# Side-chain choices in a minibinder against a DUF985 protein

The site on this DUF985 domain-containing protein from Fodinibius poses a problem of mixed chemistry. Across its loops, strands and helices, nonpolar side chains that favor burial lie beside acidic ones that favor water. A 90-residue minibinder has to accommodate both along two helices. All structures here are computed, so every effect on binding is a prediction rather than a measurement.

Target sequence: MDDVEQIIDRLDLSPHPEGGYYRETYKSEQQVKLLDGMERSAGTGIYFLLTEGVLSDWHRVQWDELWHFYASDTLILEVVDRDGELKKLKLGNDFTDDVEFQRLVPGYCCQRAYTTGSYSLVGCTVSPGFEFEDFEMISSEDLAREYPGIAAKILSNPI

Starting binder sequence: MITRRLTIIINGKELVVEALSDREMIRKTFTESLKFMKELGLTPDLIDEFIPPMYRHMRDVLKAGRLGKHFHEVESQGYTLELEAELVEN

Predicted structure:
């Protein structure tokens, strides 16, 4: 049967609004005070699963997000960096061709992701800890309007 | 053409989200429901509890493709989340 369905069941994963499946595995009991006076957990971590034909669609998180590769196929993580340039980052366990176990998305940089095969299982940690109010989904059209110099790449469906 | 409609009721207060595509429905549901839950004063923890079942129900209905109304209910921390997903052929 479908390995993906077994992973979702075994890890007790739920659909994520951005696409894919997740479960929060860690939320620090320690609280930190941010520069604007807001309080957040010191950090959070999730399992995150992307499957064939599924896009983690364009979104941004206010805080830094570190992606950690765990298993299966190489994952492509696209990031619009602070200079407005599109970066295409690879996560996997093949140490050739600019593939890494970990990739950082700096706070509020727009990102999307997809697997290059049947599925990619990763972890994502956010510091300070993630809450859905820190998360924003953005349409390809709105993002392309914000970054006209890379609009064609933003609007292109990579999968 | 299939209209996707999700009615979200939390302790008697109602939000309706509509879209003409699955992708638009998924995005609008997040934006509008988050605003709705914050305006109702739900804590971040309760919002985190209500989002997964909302998306599970919506995606199950979208995947099944069955026209008509489909209902689901979740209760937590003294709040009741009632969900009505609808696929309407025009």
């Amino acid at each position: 049967m479908d390995d993906v369905e077994q992973i979702i069941d075994r890890l007790d994963l739920s659909p994520h609004p951005e696409g894919g499946y997740y479960r929060e595995t860690y939320k620090s009991e320690q609280q930190v005070k941010l520069l604007d006076g807001m309080e957040r957990s010191a950090g959070t971590g999730i399992y995150f699963l992307l499957t064939e034909g599924v896009l983690s669609d364009w979104h941004r998180v206010q805080w830094d997000e570190l992606w950690h590769f765990y298993a299966s196929d190489t994952l492509i993580l696209e990031v619009v960096d602070r200079d407005g340039e599109l970066k295409k980052l690879k996560l996997g366990n093949d140490f050739t061709d600019d593939v890494e176990f970990q990739r950082l998305v700096p706070g509020y940089c727009c990102q999307r992701a997809y697997t290059t095969g049947s599925y990619s299982l990763v972890g994502c940690t956010v510091s300070p800890g993630f809450e859905f109010e820190d998360f924003e989904m953005i349409s390809s059209e709105d993002l392309a309007r914000e970054y006209p110099g890379i609009a064609a790449k933003i609007l292109s469906n990579p999968i | 053409m299939i209209t996707r409609r999700l009615t979200i009721i939390i302790n008697g207060k109602e939000l309706v989200v509509e879209a003409l595509s699955d992708r638009e429905m998924i995005r609008k549901t997040f934006t509008e429901s988050l605003k709705f839950m914050k305006e109702l004063g739900l804590t971040p923890d309760l919002i985190d509890e209500f989002i997964p079942p909302m998306y599970r129900h919506m995606r199950d209905v979208l995947k099944a493709g069955r026209l008509g109304k489909h209902f689901h209910e979740v209760e937590s921390q003294g709040y009741t989340l009632e969900l009505e997903a609808e696929l309407v052929e025009n």

Each design makes one mutation in the baseline, the best binder so far, and is compared with it.

## Design 1: K38N

Q: What happens when Lys38, in the binder's first helix, becomes asparagine?

A: Predicted affinity is about the same, and the baseline keeps lysine. Lys38 lies against target Glu133 and forms a salt bridge with it, whereas the shorter, neutral asparagine has no lasting partner. The binder also shifts, losing some contacts and gaining others, including a salt bridge from its Arg27 to target Asp57. These exchanges may offset the lost charge pair.

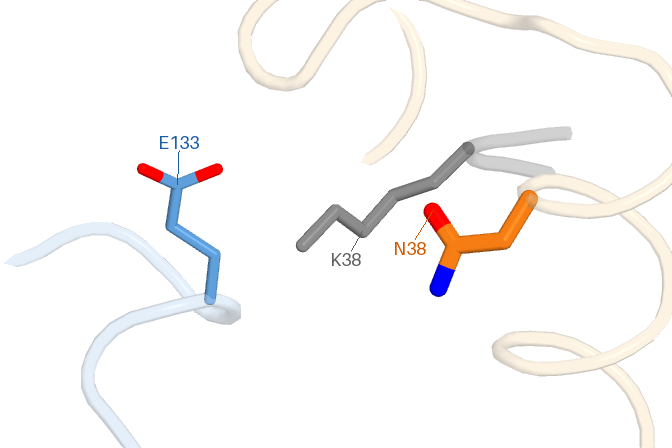
K38N beside target Glu133, with the old side chain in gray, the new one in orange and the target in blue. Here and below, any dashes link polar atoms that lie close in one sampled model; the text follows the consensus of the predictions, so the two can differ.

## Design 2: F30M

Q: How does methionine compare with Phe30 in the binder's first helix?

A: It comes out far behind in the prediction, so Phe30 stays. The phenyl ring sits among target Pro17, Phe132, Phe135 and Met137. With methionine, the binder cannot be placed reliably, leaving its new contacts unknown. A flexible nonpolar chain is probably a poor substitute for a broad, rigid ring in this patch.

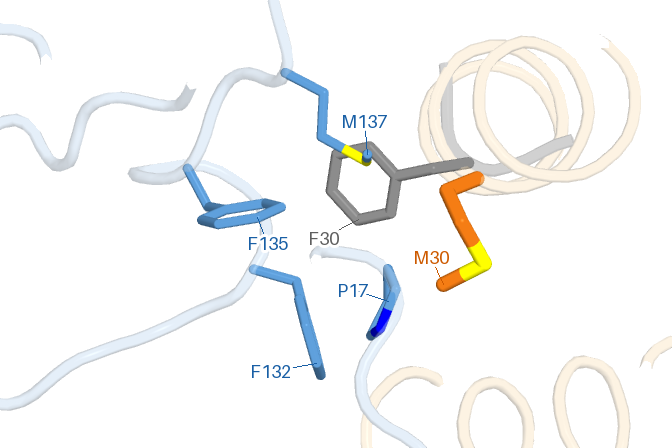
F30M laid onto the baseline's pose, with target Pro17, Phe132, Phe135 and Met137.

## Design 3: Y55W

Q: What does tryptophan do in place of Tyr55, in the binder's second helix?

A: Predicted affinity falls sharply, and the mutation is dropped. Tyr55 rests against target Pro17, while the tryptophan design has no dependable binding arrangement. Aromatic rings often pair well with proline, but the larger indole may need more room than is available here.

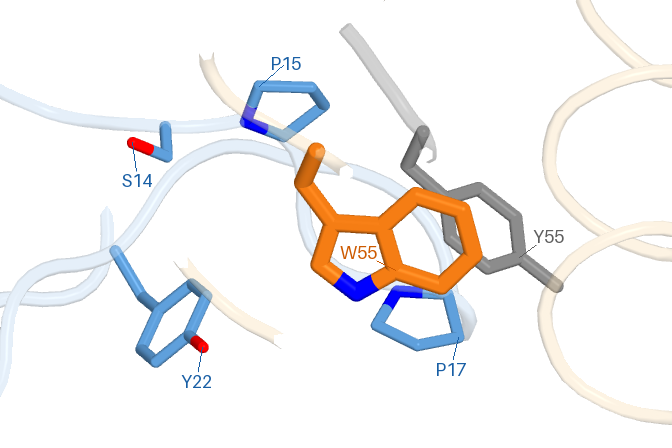
Y55W with target Ser14, Pro15, Pro17 and Tyr22.

## Design 4: P52L

Q: How does the binder respond when Pro52, in its second helix, becomes leucine?

A: The design is far inferior by the score, and proline remains. Pro52 only grazes target Ser14 and Tyr22, and the leucine design yields no trustworthy complex, so contacts alone do not explain the loss. Leucine usually suits a helix better, but here it might crowd the target or alter a local shape set by proline.

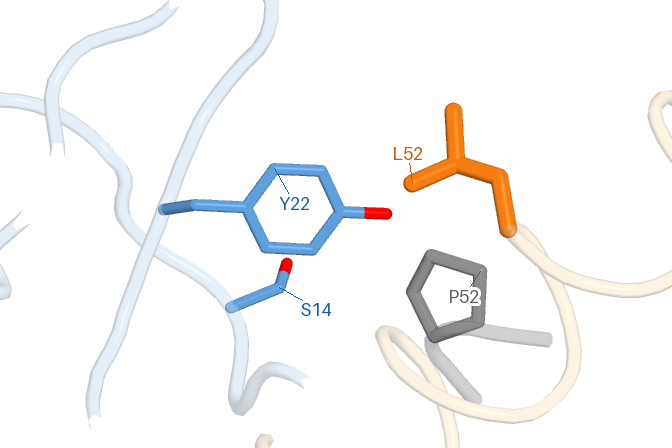
P52L with target Ser14 and Tyr22.

## Design 5: R59H

Q: What follows from exchanging Arg59, in the binder's second helix, for histidine?

A: Predicted affinity rises, and R59H enters the baseline. Arginine hydrogen-bonds to the backbone of target His16. Histidine instead lies against target Pro15 and Tyr21 and hydrogen-bonds to that tyrosine, suggesting that a compact ring with polar atoms suits this spot.

Other contacts change too. Binder Asp48, for example, gains a hydrogen bond to the backbone of target Phe132 while approaching the like charge of target Glu131, and binder Ile51 loses touch with target Pro17.

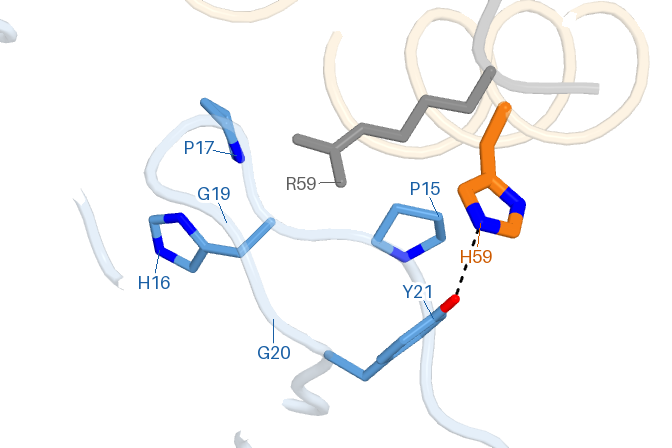
R59H with target Pro15, His16, Tyr21 and neighboring residues.

## Design 6: Y55V

Q: What is the effect of valine in place of binder Tyr55?

A: This design comes out ahead in the prediction, so the baseline now carries Y55V and R59H. Valine keeps the contact with target Pro17. Nearby, binder Pro52 now meets target Phe132, and binder Arg56 regains contact with target Pro15. Taken with the tryptophan result, this suggests that a smaller side chain lets the second helix settle more snugly.

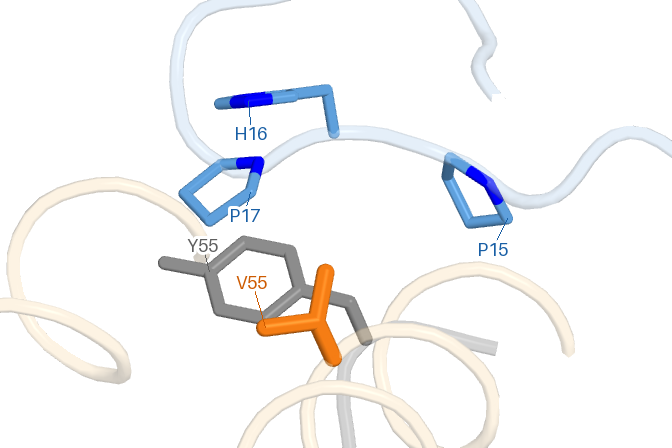
Y55V with target Pro15, His16 and Pro17.

## Design 7: P52V

Q: How does valine fare in place of binder Pro52?

A: Predicted affinity decreases, and the baseline is unchanged. Valine gives up proline's contact with target Phe132 and only brushes target Ser14 and Tyr22. Binder Arg56 gains a hydrogen bond to the backbone of target Leu13, and binder Asp48 is no longer close to target Glu131, but these apparently do not compensate. With both leucine and valine behind, proline's particular shape seems to matter more than nonpolar bulk.

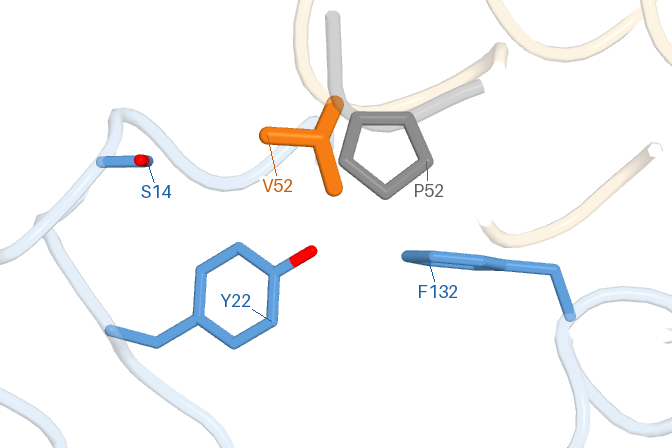
P52V with target Ser14, Tyr22 and Phe132.

## Design 8: L34T

Q: What happens when Leu34, in the binder's first helix, becomes threonine?

A: The result is inferior by the score, so leucine is kept. In this baseline Leu34 makes only glancing contact with target Phe132 and Phe135, and threonine makes no consistent contact at all. Leucine may help shelter the edge of the aromatic patch. Threonine, which branches close to the backbone, may also support the helix less well.

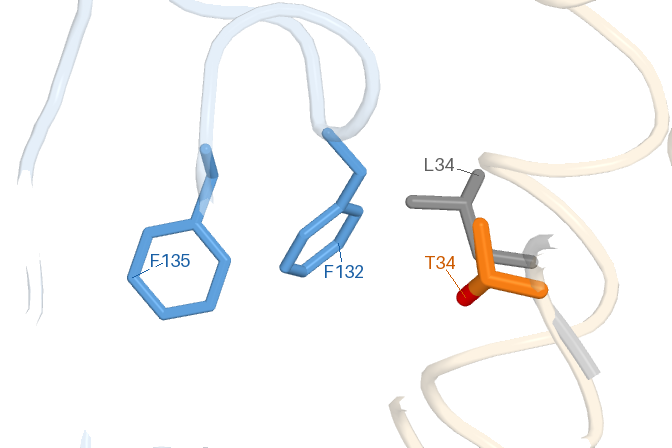
L34T with target Phe132 and Phe135.

## Design 9: F30E

Q: What does glutamate do in place of binder Phe30?

A: Predicted affinity falls steeply, and the baseline retains phenylalanine. The ring's contacts with target Pro17, Phe132, Phe135 and Met137 give way to a complex too uncertain to interpret. Glutamate would remove the aromatic surface and bring a charge into nonpolar surroundings. Since uncharged methionine also falls far behind, losing the ring is probably costly in itself.

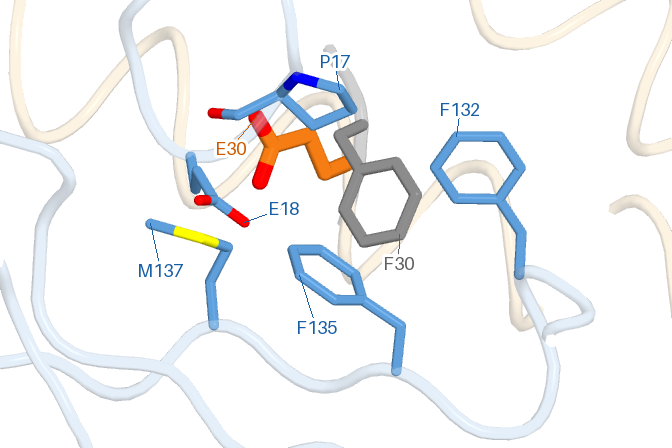
F30E with target Pro17, Glu18, Phe132, Phe135 and Met137.

## Design 10: D45N

Q: How does asparagine compare with Asp45 in the binder's second helix?

A: The two are about level in the prediction, and Asp45 stays. Although it pairs with target Lys27 in the starting complex, in this baseline it sits near the negative charge of target Glu131. Asparagine removes that possible repulsion but finds no steady partner, which suggests that the repulsion costs little.

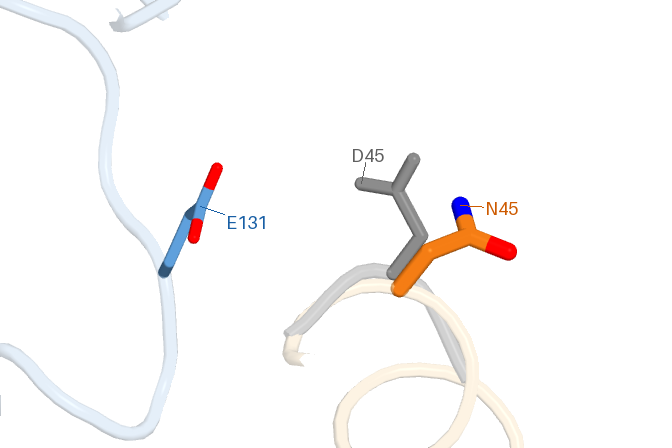
D45N with target Glu131.

## Design 11: D45K

Q: What if binder Asp45 becomes lysine, reversing its charge?

A: Predicted affinity is essentially unchanged, and the mutation is not carried forward. Lysine could in principle pair with target Glu131, yet it forms no persistent contact. Negative, neutral and positive side chains all fare alike, perhaps because this position remains largely surrounded by water.

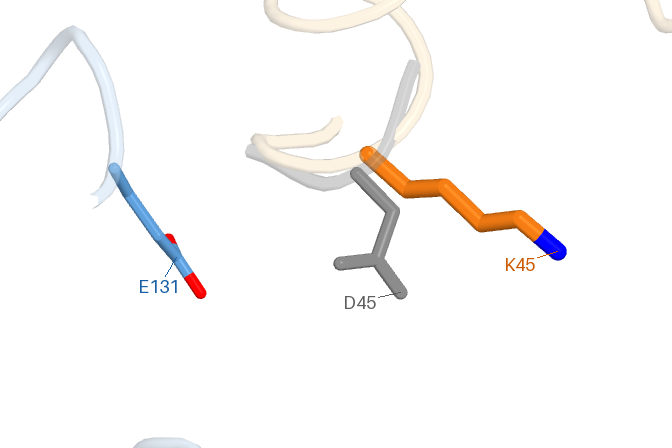
D45K with target Glu131.

## Design 12: I26R

Q: What comes of replacing Ile26, in the binder's first helix, with arginine?

A: Predicted affinity increases, and I26R joins Y55V and R59H in the baseline. Isoleucine touches target Pro17. Arginine preserves that contact, extends to target Gly19 and forms a salt bridge with target Asp57. Its hydrocarbon stem probably does isoleucine's job while its charged tip reaches the acid.

Elsewhere, binder Arg27 gains contact with target Ile138, and binder Arg56 hydrogen-bonds to the backbone of target Leu13. Both may contribute.

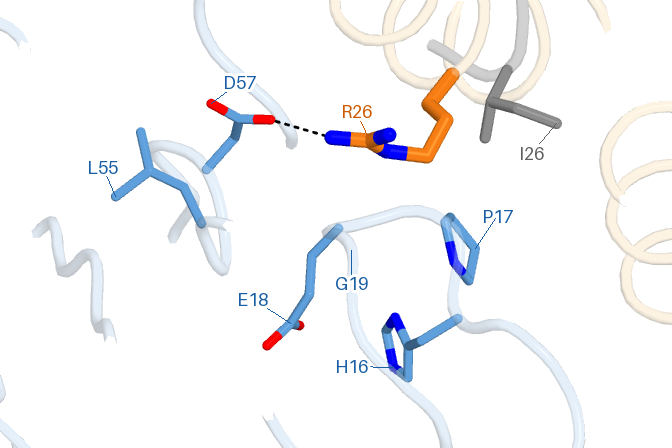
I26R with target Pro17, Gly19, Asp57 and neighboring residues.

## Design 13: H59I

Q: How does isoleucine compare with binder His59?

A: It comes out behind in the prediction, so histidine remains. Isoleucine still touches target Pro15 but loses both the close contact and the hydrogen bond with target Tyr21. Binder Lys63 picks up a hydrogen bond to that tyrosine, while binder Arg27 loses target Ile138. Histidine's advantage over both arginine and isoleucine plausibly comes from supplying ring contact and a hydrogen bond together.

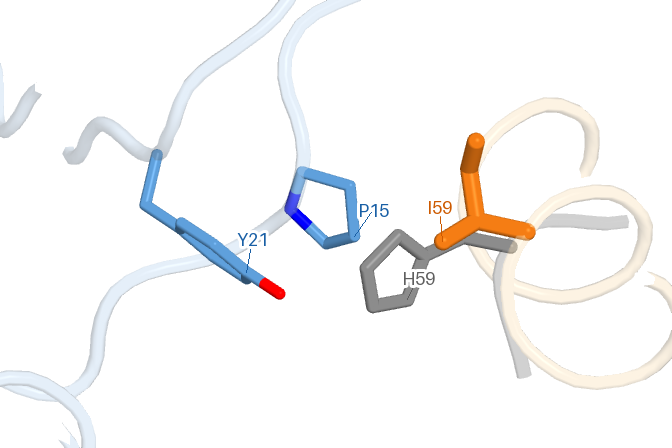
H59I with target Pro15 and Tyr21.

## Design 14: D48Y

Q: What happens when Asp48, in the binder's second helix, becomes tyrosine?

A: Predicted affinity decreases greatly, and aspartate is retained. Despite sharing a negative charge with target Glu131, Asp48 nestles against that residue and target Phe132, and hydrogen-bonds to the Phe132 backbone. Tyrosine still touches Phe132 but hydrogen-bonds to target Glu24 instead. The short side chain's fit and backbone bond appear to be worth more than relief from repulsion, though tyrosine's bulk could also be to blame.

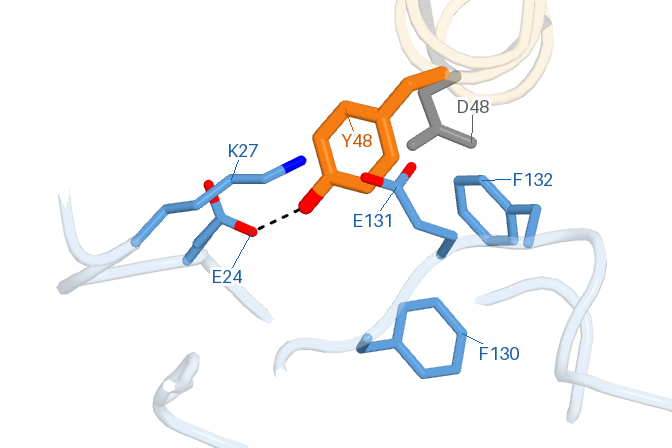
D48Y with target Glu24, Lys27, Phe130, Glu131 and Phe132.

## Design 15: F30E

Q: How does glutamate at binder position 30 fare with Arg26 now a helical turn away?

A: It is again far inferior by the score, and Phe30 stays. The baseline's ring still joins target Pro17, Phe132, Phe135 and Met137, whereas the glutamate design has no reliable placement. A nearby positive charge on the binder apparently cannot make up for the missing ring.

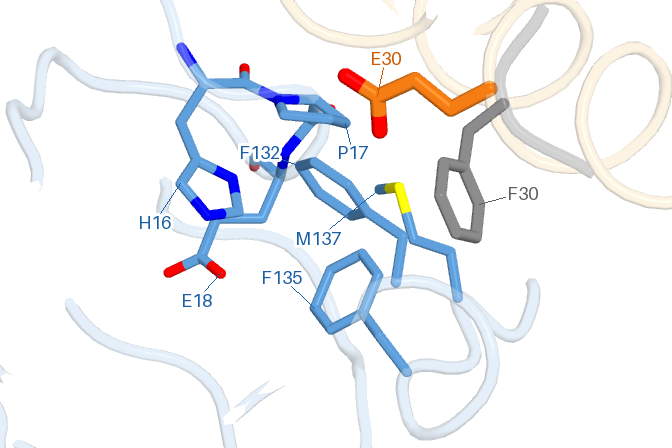
F30E laid onto the baseline's pose, with target His16, Pro17, Glu18, Phe132, Phe135 and Met137.

## I26R, Y55V and R59H together

The best design overall carries I26R, Y55V and R59H. It comes out far ahead of the starting binder in the prediction, and its interface is modeled with confidence.

Final binder sequence: MITRRLTIIINGKELVVEALSDREMRRKTFTESLKFMKELGLTPDLIDEFIPPMVRHMHDVLKAGRLGKHFHEVESQGYTLELEAELVEN

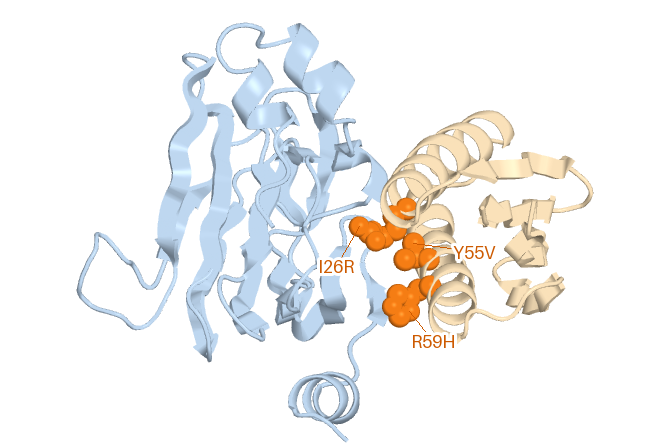
The whole final complex, with the target in pale blue, the binder in pale orange and the side chains changed by I26R, Y55V and R59H as orange spheres.

## What does this target want from a binder?

On the binder's first helix, the predictions favor Phe30 in the nonpolar patch formed by target Pro17, Phe132, Phe135 and Met137, with binder Leu34 alongside. They also favor arginine at position 26, which covers target Pro17 and joins binder Arg23 in pairing with target Asp57.

On the second helix, they favor compact side chains. Binder Asp48 hydrogen-bonds to the backbone of target Phe132, and binder Pro52 rests against the same residue. A small nonpolar side chain, binder Val55, meets target Pro15 and Pro17, while the polar ring of binder His59 engages target Pro15 and Tyr21.

The charge changes tried at binder positions 38 and 45 make little predicted difference. The predictions argue against methionine or glutamate at 30, threonine at 34, tyrosine at 48, leucine or valine at 52, a large aromatic at 55 and isoleucine at 59. Overall, they favor covering the target's nonpolar surface without crowding it, with polar groups placed where they can reach a definite partner.